Minibinder variants against a DUF4129 protein

The target was a DUF4129 domain-containing protein from Micrococcales, possibly a single domain of it. Its binding site was a mostly helical surface bordered by loops, and the binder was an 81-residue minibinder.

Target sequence: MPAPLPEAVADELTRLVRRWQALPLDQALSFSAPVRALAQQYAAARHPGIPLPDLGPAVLPDQLTVVLYDALAAGDVTPAAAHADLVGLRRTLSARPNAGSRPVE

Starting binder: MRTWRDLIREMLEEGVTDAEEVARRIREFLRENGLDLENFVEFWRLFRERYAFFPDEYLRKAREKGLFDIIDEALEELRNA

Co-folded model of the target and the binder:
């Protein structure tokens, strides 16, 4: 009997996905590593040693959602920890220098 | 970044009901993003089983209007092509 995502987690996930959807491809590619790492962390809790299939940045946020839901449902991560993970990802995306105007270039 | 969820929302908003048209859009999505069909089919199976737990209201509407079933048909067509 699956349960819905906790509201705080669902809200952060929505914010993350909306930000992702607004990114141009090159920025989505550059942010894929941390998102994929978190998704792999959740997937590994249930399926150790099985890599998350690489479906690129067009599917990665949906893959994250699936594995996060499964990890929460299995009790492998608490809602508070999941919320903190997603806040951390959002901060990483927000702290990214503007891809069109780079101080180091 | 146009995601799989965006494609679902677009097809829902446009009222697409034709499995052949859905298959064309999915084929283009896979081609544009360099995606392996079988990995995507497996991901879709997981996604459709969990749609009710996603925060996106339009996913529930898409399922209610039969779009998920049409996506299933479209993917089967692509797998058999």

On the target, the site included a hydrophobic cluster (W20, L25, A28, P57), a nonpolar stretch (L55, A58, V59, V66) and the charged residues R18, D62 and D70. Every structure and every effect on binding described here came from computation, and none was measured. Each candidate was made from, and compared with, the best design so far, called the incumbent. Substitutions always refer to the binder.

The first candidate was M1I/R5Y. Binder M1 lay in the hydrophobic cluster, while R5 in helix 1 formed a salt bridge with target D62 and a hydrogen bond with T65. Predicted affinity was much lower. Isoleucine kept most of methionine's contacts, but tyrosine only grazed target Q21 and D62, making the lost charge pair the likelier cause.

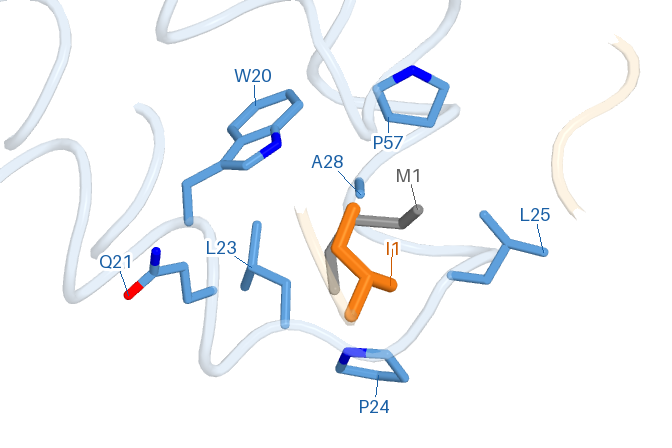
M1I beside target W20, L25 and P57, with the old side chain gray, the new one orange and target residues blue. These views use one predicted model apiece and draw its polar contacts as dashes; some don't hold up in repeat predictions, and the text doesn't count them.

W4Y/F43N changed a helix 1 tryptophan whose backbone bonded to target A58 and a helix 3 phenylalanine resting on target L55, V59, D62 and Q63. Predicted binding was reduced. Tyrosine kept the backbone bond and added packing, whereas asparagine hardly reached target L55, probably leaving the nonpolar stretch poorly covered.

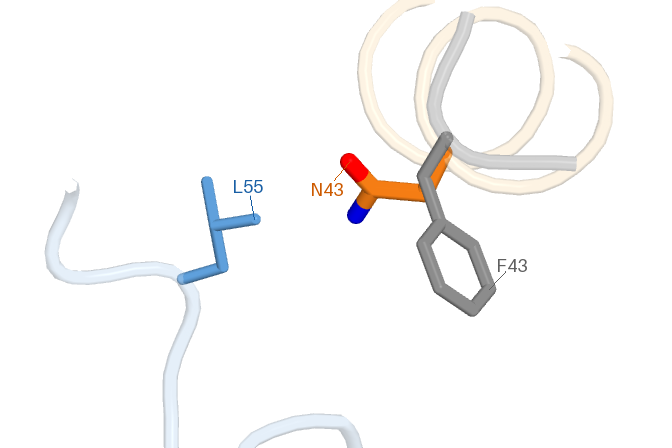
F43N near target L55.

F54Q replaced a loop phenylalanine that lay against target T65 and V66. Predicted binding improved, and this candidate became the incumbent. Glutamine made no consistent target contact, and binder R5 lost its hydrogen bond to target T65, so the contacts did not explain the gain.

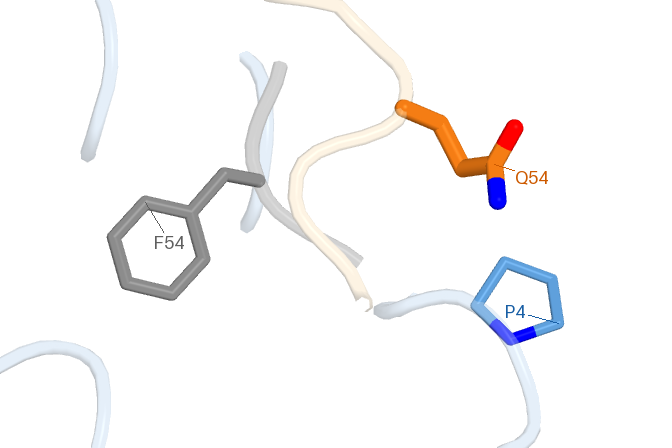
F54Q shown with target P4.

In R50Y/P55M, the original helix 3 arginine touched target V66 and Y69 and paired with D70, while the loop proline touched target A10. Predicted affinity fell sharply. The binder could not be placed reliably, so its new contacts were unknown. Losing either the salt bridge or proline's rigidity might have been responsible.

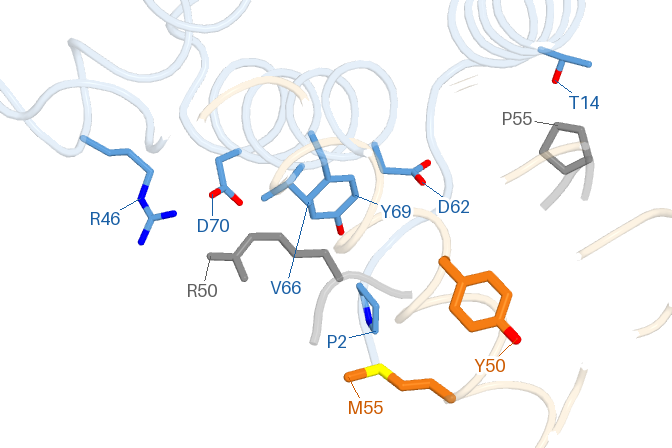
R50Y/P55M overlaid on the earlier pose, with target V66, Y69 and D70.

D6N/F47G altered a helix 1 aspartate hydrogen-bonded to target Q21 and a helix 3 phenylalanine covering target D62 and V66. The result was a much lower predicted affinity. Asparagine still touched Q21 without the bond, and glycine scarcely met V66. Glycine both removes packing surface and tends to destabilize helices, which made it the stronger suspect.

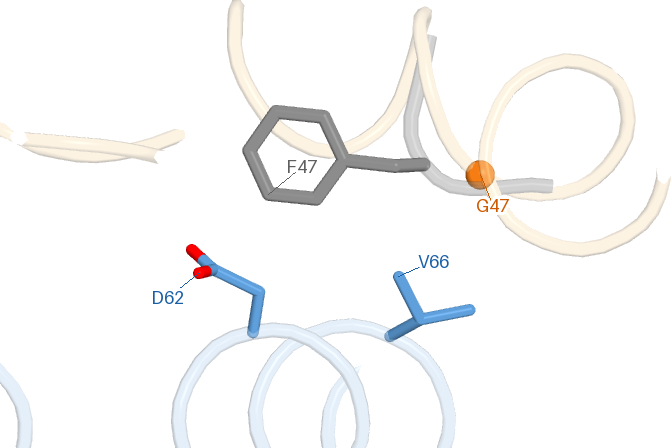
F47G beside target D62 and V66.

M1A/F29V changed the methionine in the hydrophobic cluster and a helix 2 phenylalanine contacting target A58 and V59. Predicted binding was greatly reduced. Neither new residue held a lasting contact, and the binder shifted on the target. The shorter side chains probably could not reach the surfaces that had anchored it.

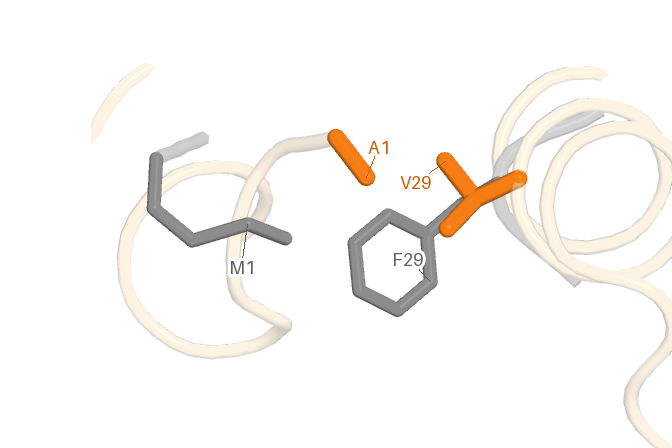
M1A/F29V, with no target residue near enough to draw.

D6N/L35P again replaced the aspartate bonded to target Q21, this time with a loop leucine that touched target L55. Predicted binding was essentially unchanged, and the incumbent stayed. Proline kept the L55 contact, and asparagine touched Q21 without bonding. That hydrogen bond therefore looked dispensable, pointing further to F47G in the earlier loss.

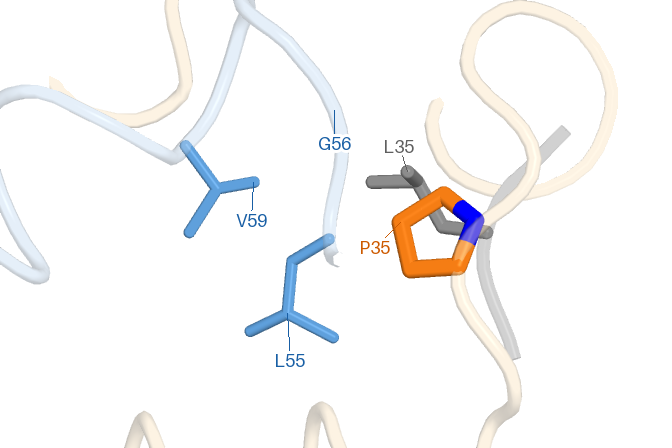
L35P next to target L55, G56 and V59.

T3N/W4I involved the N-terminal loop threonine, hydrogen-bonded to target Q21, and the tryptophan whose backbone bonded to target A58. Predicted affinity was far lower. Both bonds survived and some packing was added, although binder F40 lost contact with target V59. These changes did not readily account for so large a drop.

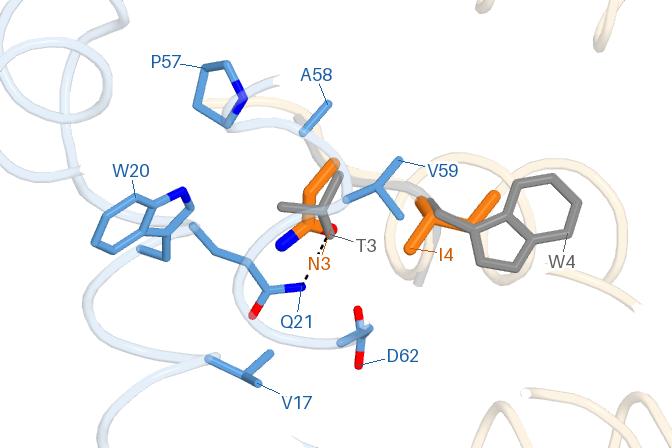
T3N/W4I among target Q21, A58, V59 and D62.

M1E/D36A exchanged the methionine in the cluster and a loop aspartate that only brushed target L55. This candidate had lower predicted affinity. Glutamate touched just target L25, without the backbone bonds to Q21 and L23, and alanine made no stable contact. A charged side chain was probably a poor match for the nonpolar cluster.

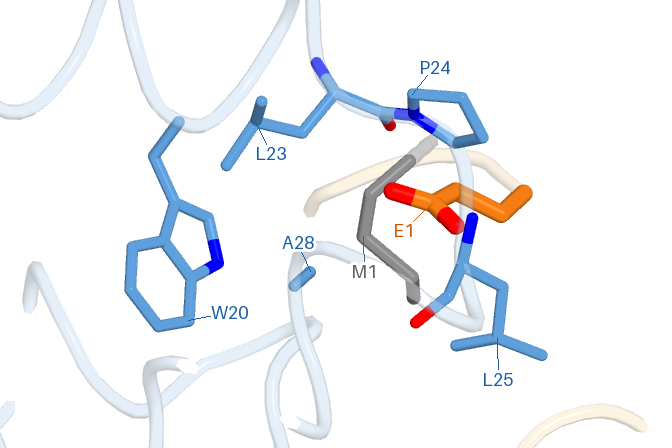
M1E with target W20, L23, L25 and A28.

F43S/F53N replaced two helix 3 phenylalanines: F43 sat on the nonpolar stretch, while F53 had no persistent contact in this incumbent. Predicted binding was strongly reduced. Serine barely reached target L55, though asparagine picked up target P2 and Y69. As with F43N, a small polar residue seemed unable to replace the ring at position 43.

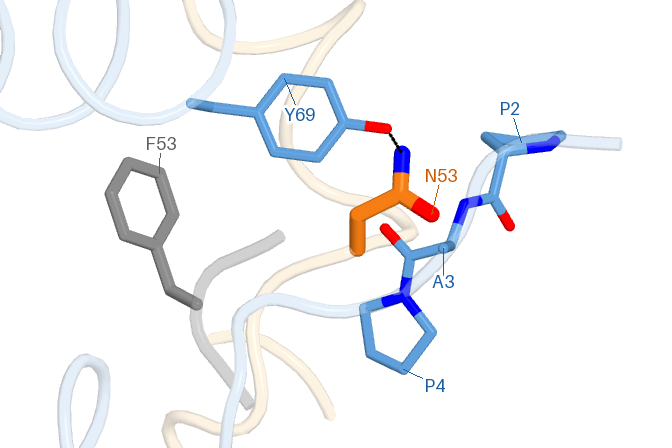
F53N near target P2, P4 and Y69.

E49S/F53S changed two helix 3 residues, neither in regular contact with the target. Predicted affinity stayed about level, and the pair was not kept. Binder S49 grazed target P2 and S53 held no contact, suggesting that this edge of the interface contributed little.

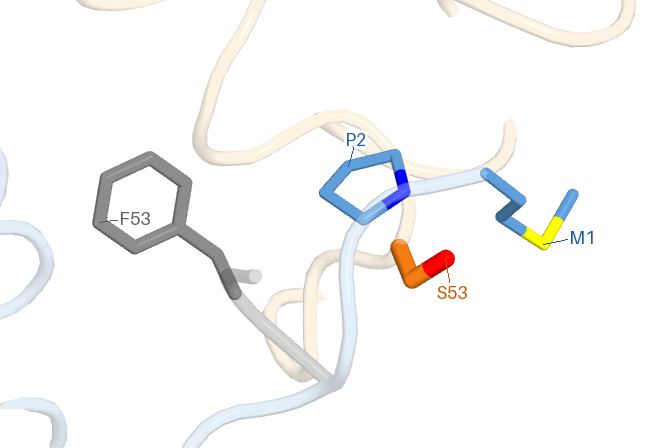
F53S alongside target M1 and P2.

W4I/R5H changed the tryptophan backbone-bonded to target A58 and the arginine that touched target V17 and paired with D62. Predicted affinity was lower. Histidine still touched both but offered a hydrogen bond in place of the salt bridge, probably a weaker arrangement. Isoleucine kept the backbone bond, yet binder F40 again lost target V59, hinting that the tryptophan supported neighboring side chains.

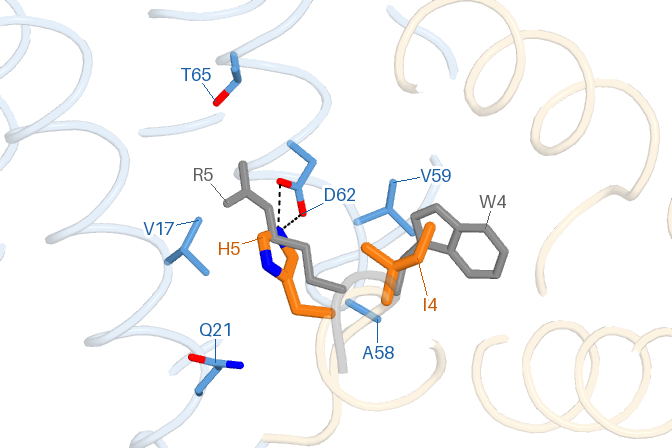
W4I/R5H with target V17, A58, V59 and D62.

L35I/D56E altered two loop residues, the leucine against target L55 and an aspartate with no settled contact. Predicted affinity was higher, making this the new incumbent. Isoleucine preserved the L55 contact, and glutamate formed a salt bridge with target R18. Its extra methylene plausibly supplied the reach, though neither substitution was tested alone.

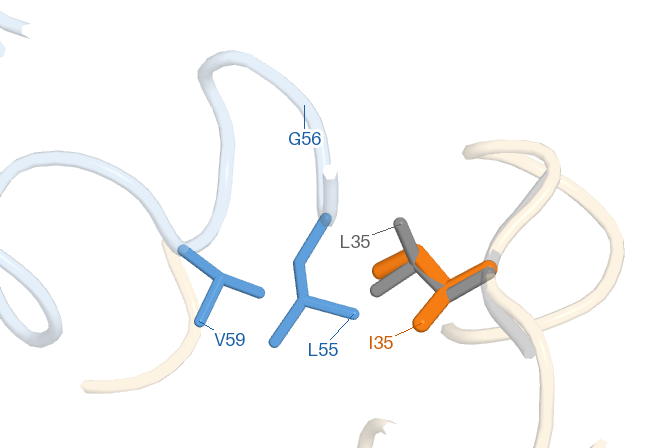
L35I beside target L55, G56 and V59.

R5E/D6L replaced the helix 1 residues that engaged target D62 and Q21, respectively. Predicted binding was reduced by a wide margin. Leucine still touched Q21, and glutamate hydrogen-bonded to it but also sat close to the negative D62. Turning an attraction into a repulsion was the likely cost.

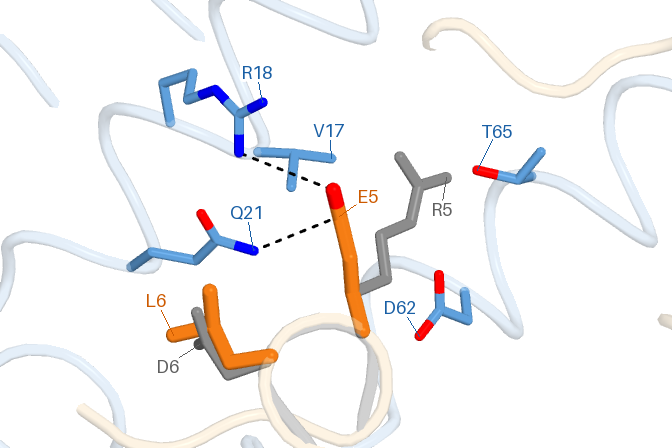
R5E/D6L among target V17, Q21, D62 and T65.

R5N/I35S changed the same arginine, paired with target D62, and the loop isoleucine on target L55. Predicted affinity came out lower. Asparagine hydrogen-bonded to D62, while serine touched L55 and bonded to its backbone. These neutral bonds apparently did not make up for the lost charge and nonpolar bulk.

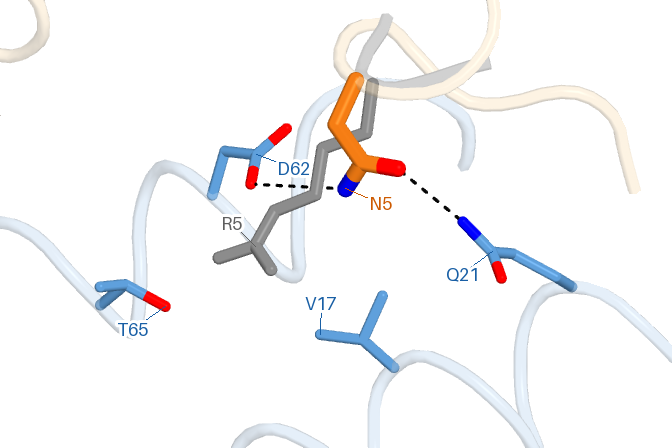
R5N with target V17, Q21, D62 and T65.

R5F/R9E replaced two helix 1 arginines, the partner of target D62 and one without a regular contact. Predicted affinity dropped steeply. Phenylalanine lay against D62 with no charge to offer, and binder F47 and R50 lost some packing. Glutamate gained a salt bridge to target R18, which seemingly could not compensate.

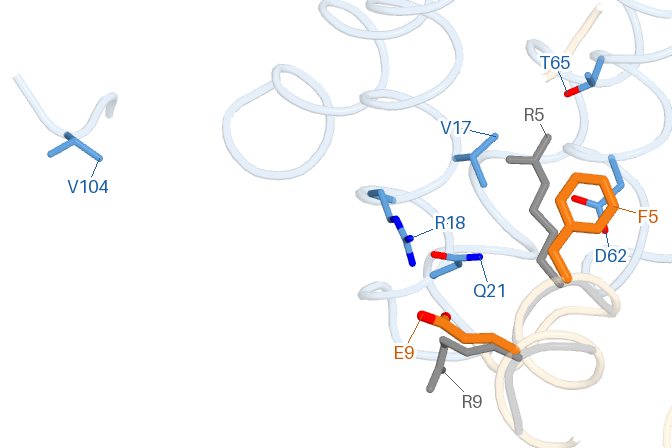
R5F/R9E near target V17, R18 and D62.

F47L/R79L changed the helix 3 phenylalanine over target D62 and V66 and a helix 5 arginine with no consistent target contact. Predicted binding was improved, and both substitutions were carried forward. Binder L47 kept the ring's contacts, Y51 gained packing and a hydrogen bond with target D62, and F43 reached target V66. Unlike glycine, leucine may have filled the space while letting its neighbors settle closer. Binder L79 stayed off the target, but an indirect contribution could not be excluded.

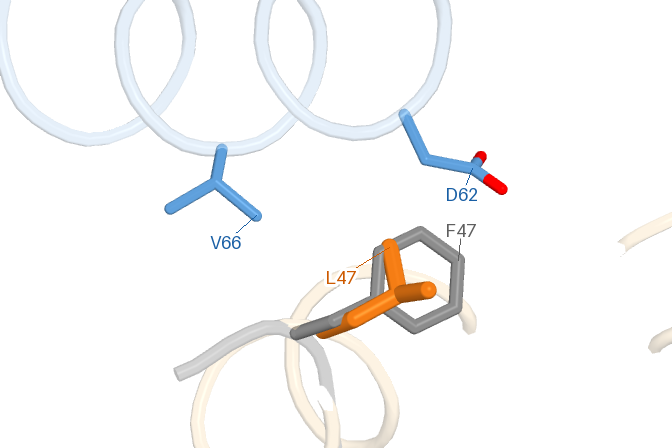
F47L beside target D62 and V66.

D6L/Q54F changed the aspartate touching target Q21 and restored phenylalanine in place of the loop glutamine, which by then touched target T65. Predicted binding was reduced. Leucine kept the Q21 contact and the ring met target T65 and V66, but binder L47 lost V66 and binder E56 lost target T14 and R18. The ring may have crowded its neighbors, consistent with the earlier F54Q result, although D6L could also have contributed.

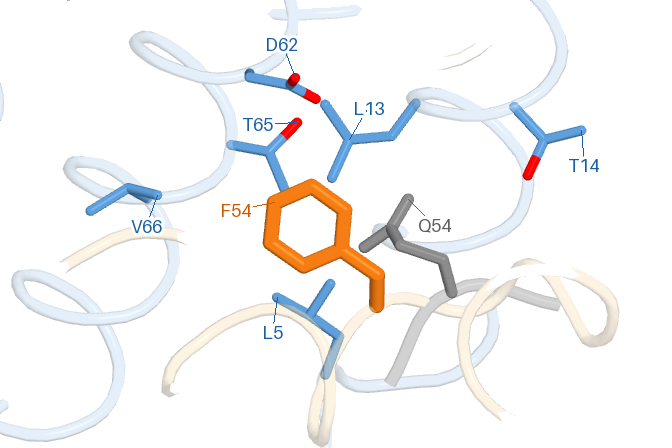
Q54F among target T14, T65 and V66.

The best design overall was the F47L/R79L candidate, which carried L35I/F47L/Q54 in and around helix 3 together with D56E and R79L; in full, L35I/F47L/F54Q/D56E/R79L. Its predicted affinity was much higher than that of the starting binder, and its interface was modelled with confidence.

Final binder: MRTWRDLIREMLEEGVTDAEEVARRIREFLRENGIDLENFVEFWRLLRERYAFQPEEYLRKAREKGLFDIIDEALEELLNA

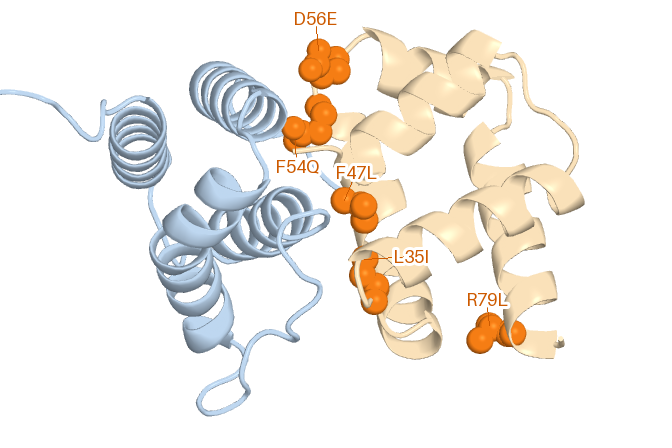
The whole final complex, with the target pale blue, the binder pale orange and side chains that differ from the start as orange spheres.

The predictions favored a binder combining nonpolar anchors with matched charges, although most positions were judged only from paired substitutions. The anchors were binder M1 in the cluster around target W20, F29, F40 and F43 along the nonpolar stretch, I35 on target L55, and a medium-sized hydrophobic residue at 47 over target V66. The charge pairs were binder R5 with target D62, binder R50 with target D70, and binder E56 with target R18. Glutamine was favored over phenylalanine at binder position 54, and T3 and W4 appeared best left alone, while positions 6, 35, 49 and 53 tolerated some change. The predictions disfavored candidates with a small or charged residue at 1, a small polar residue at 43, glycine at 47, or any tested replacement for the arginine at 5.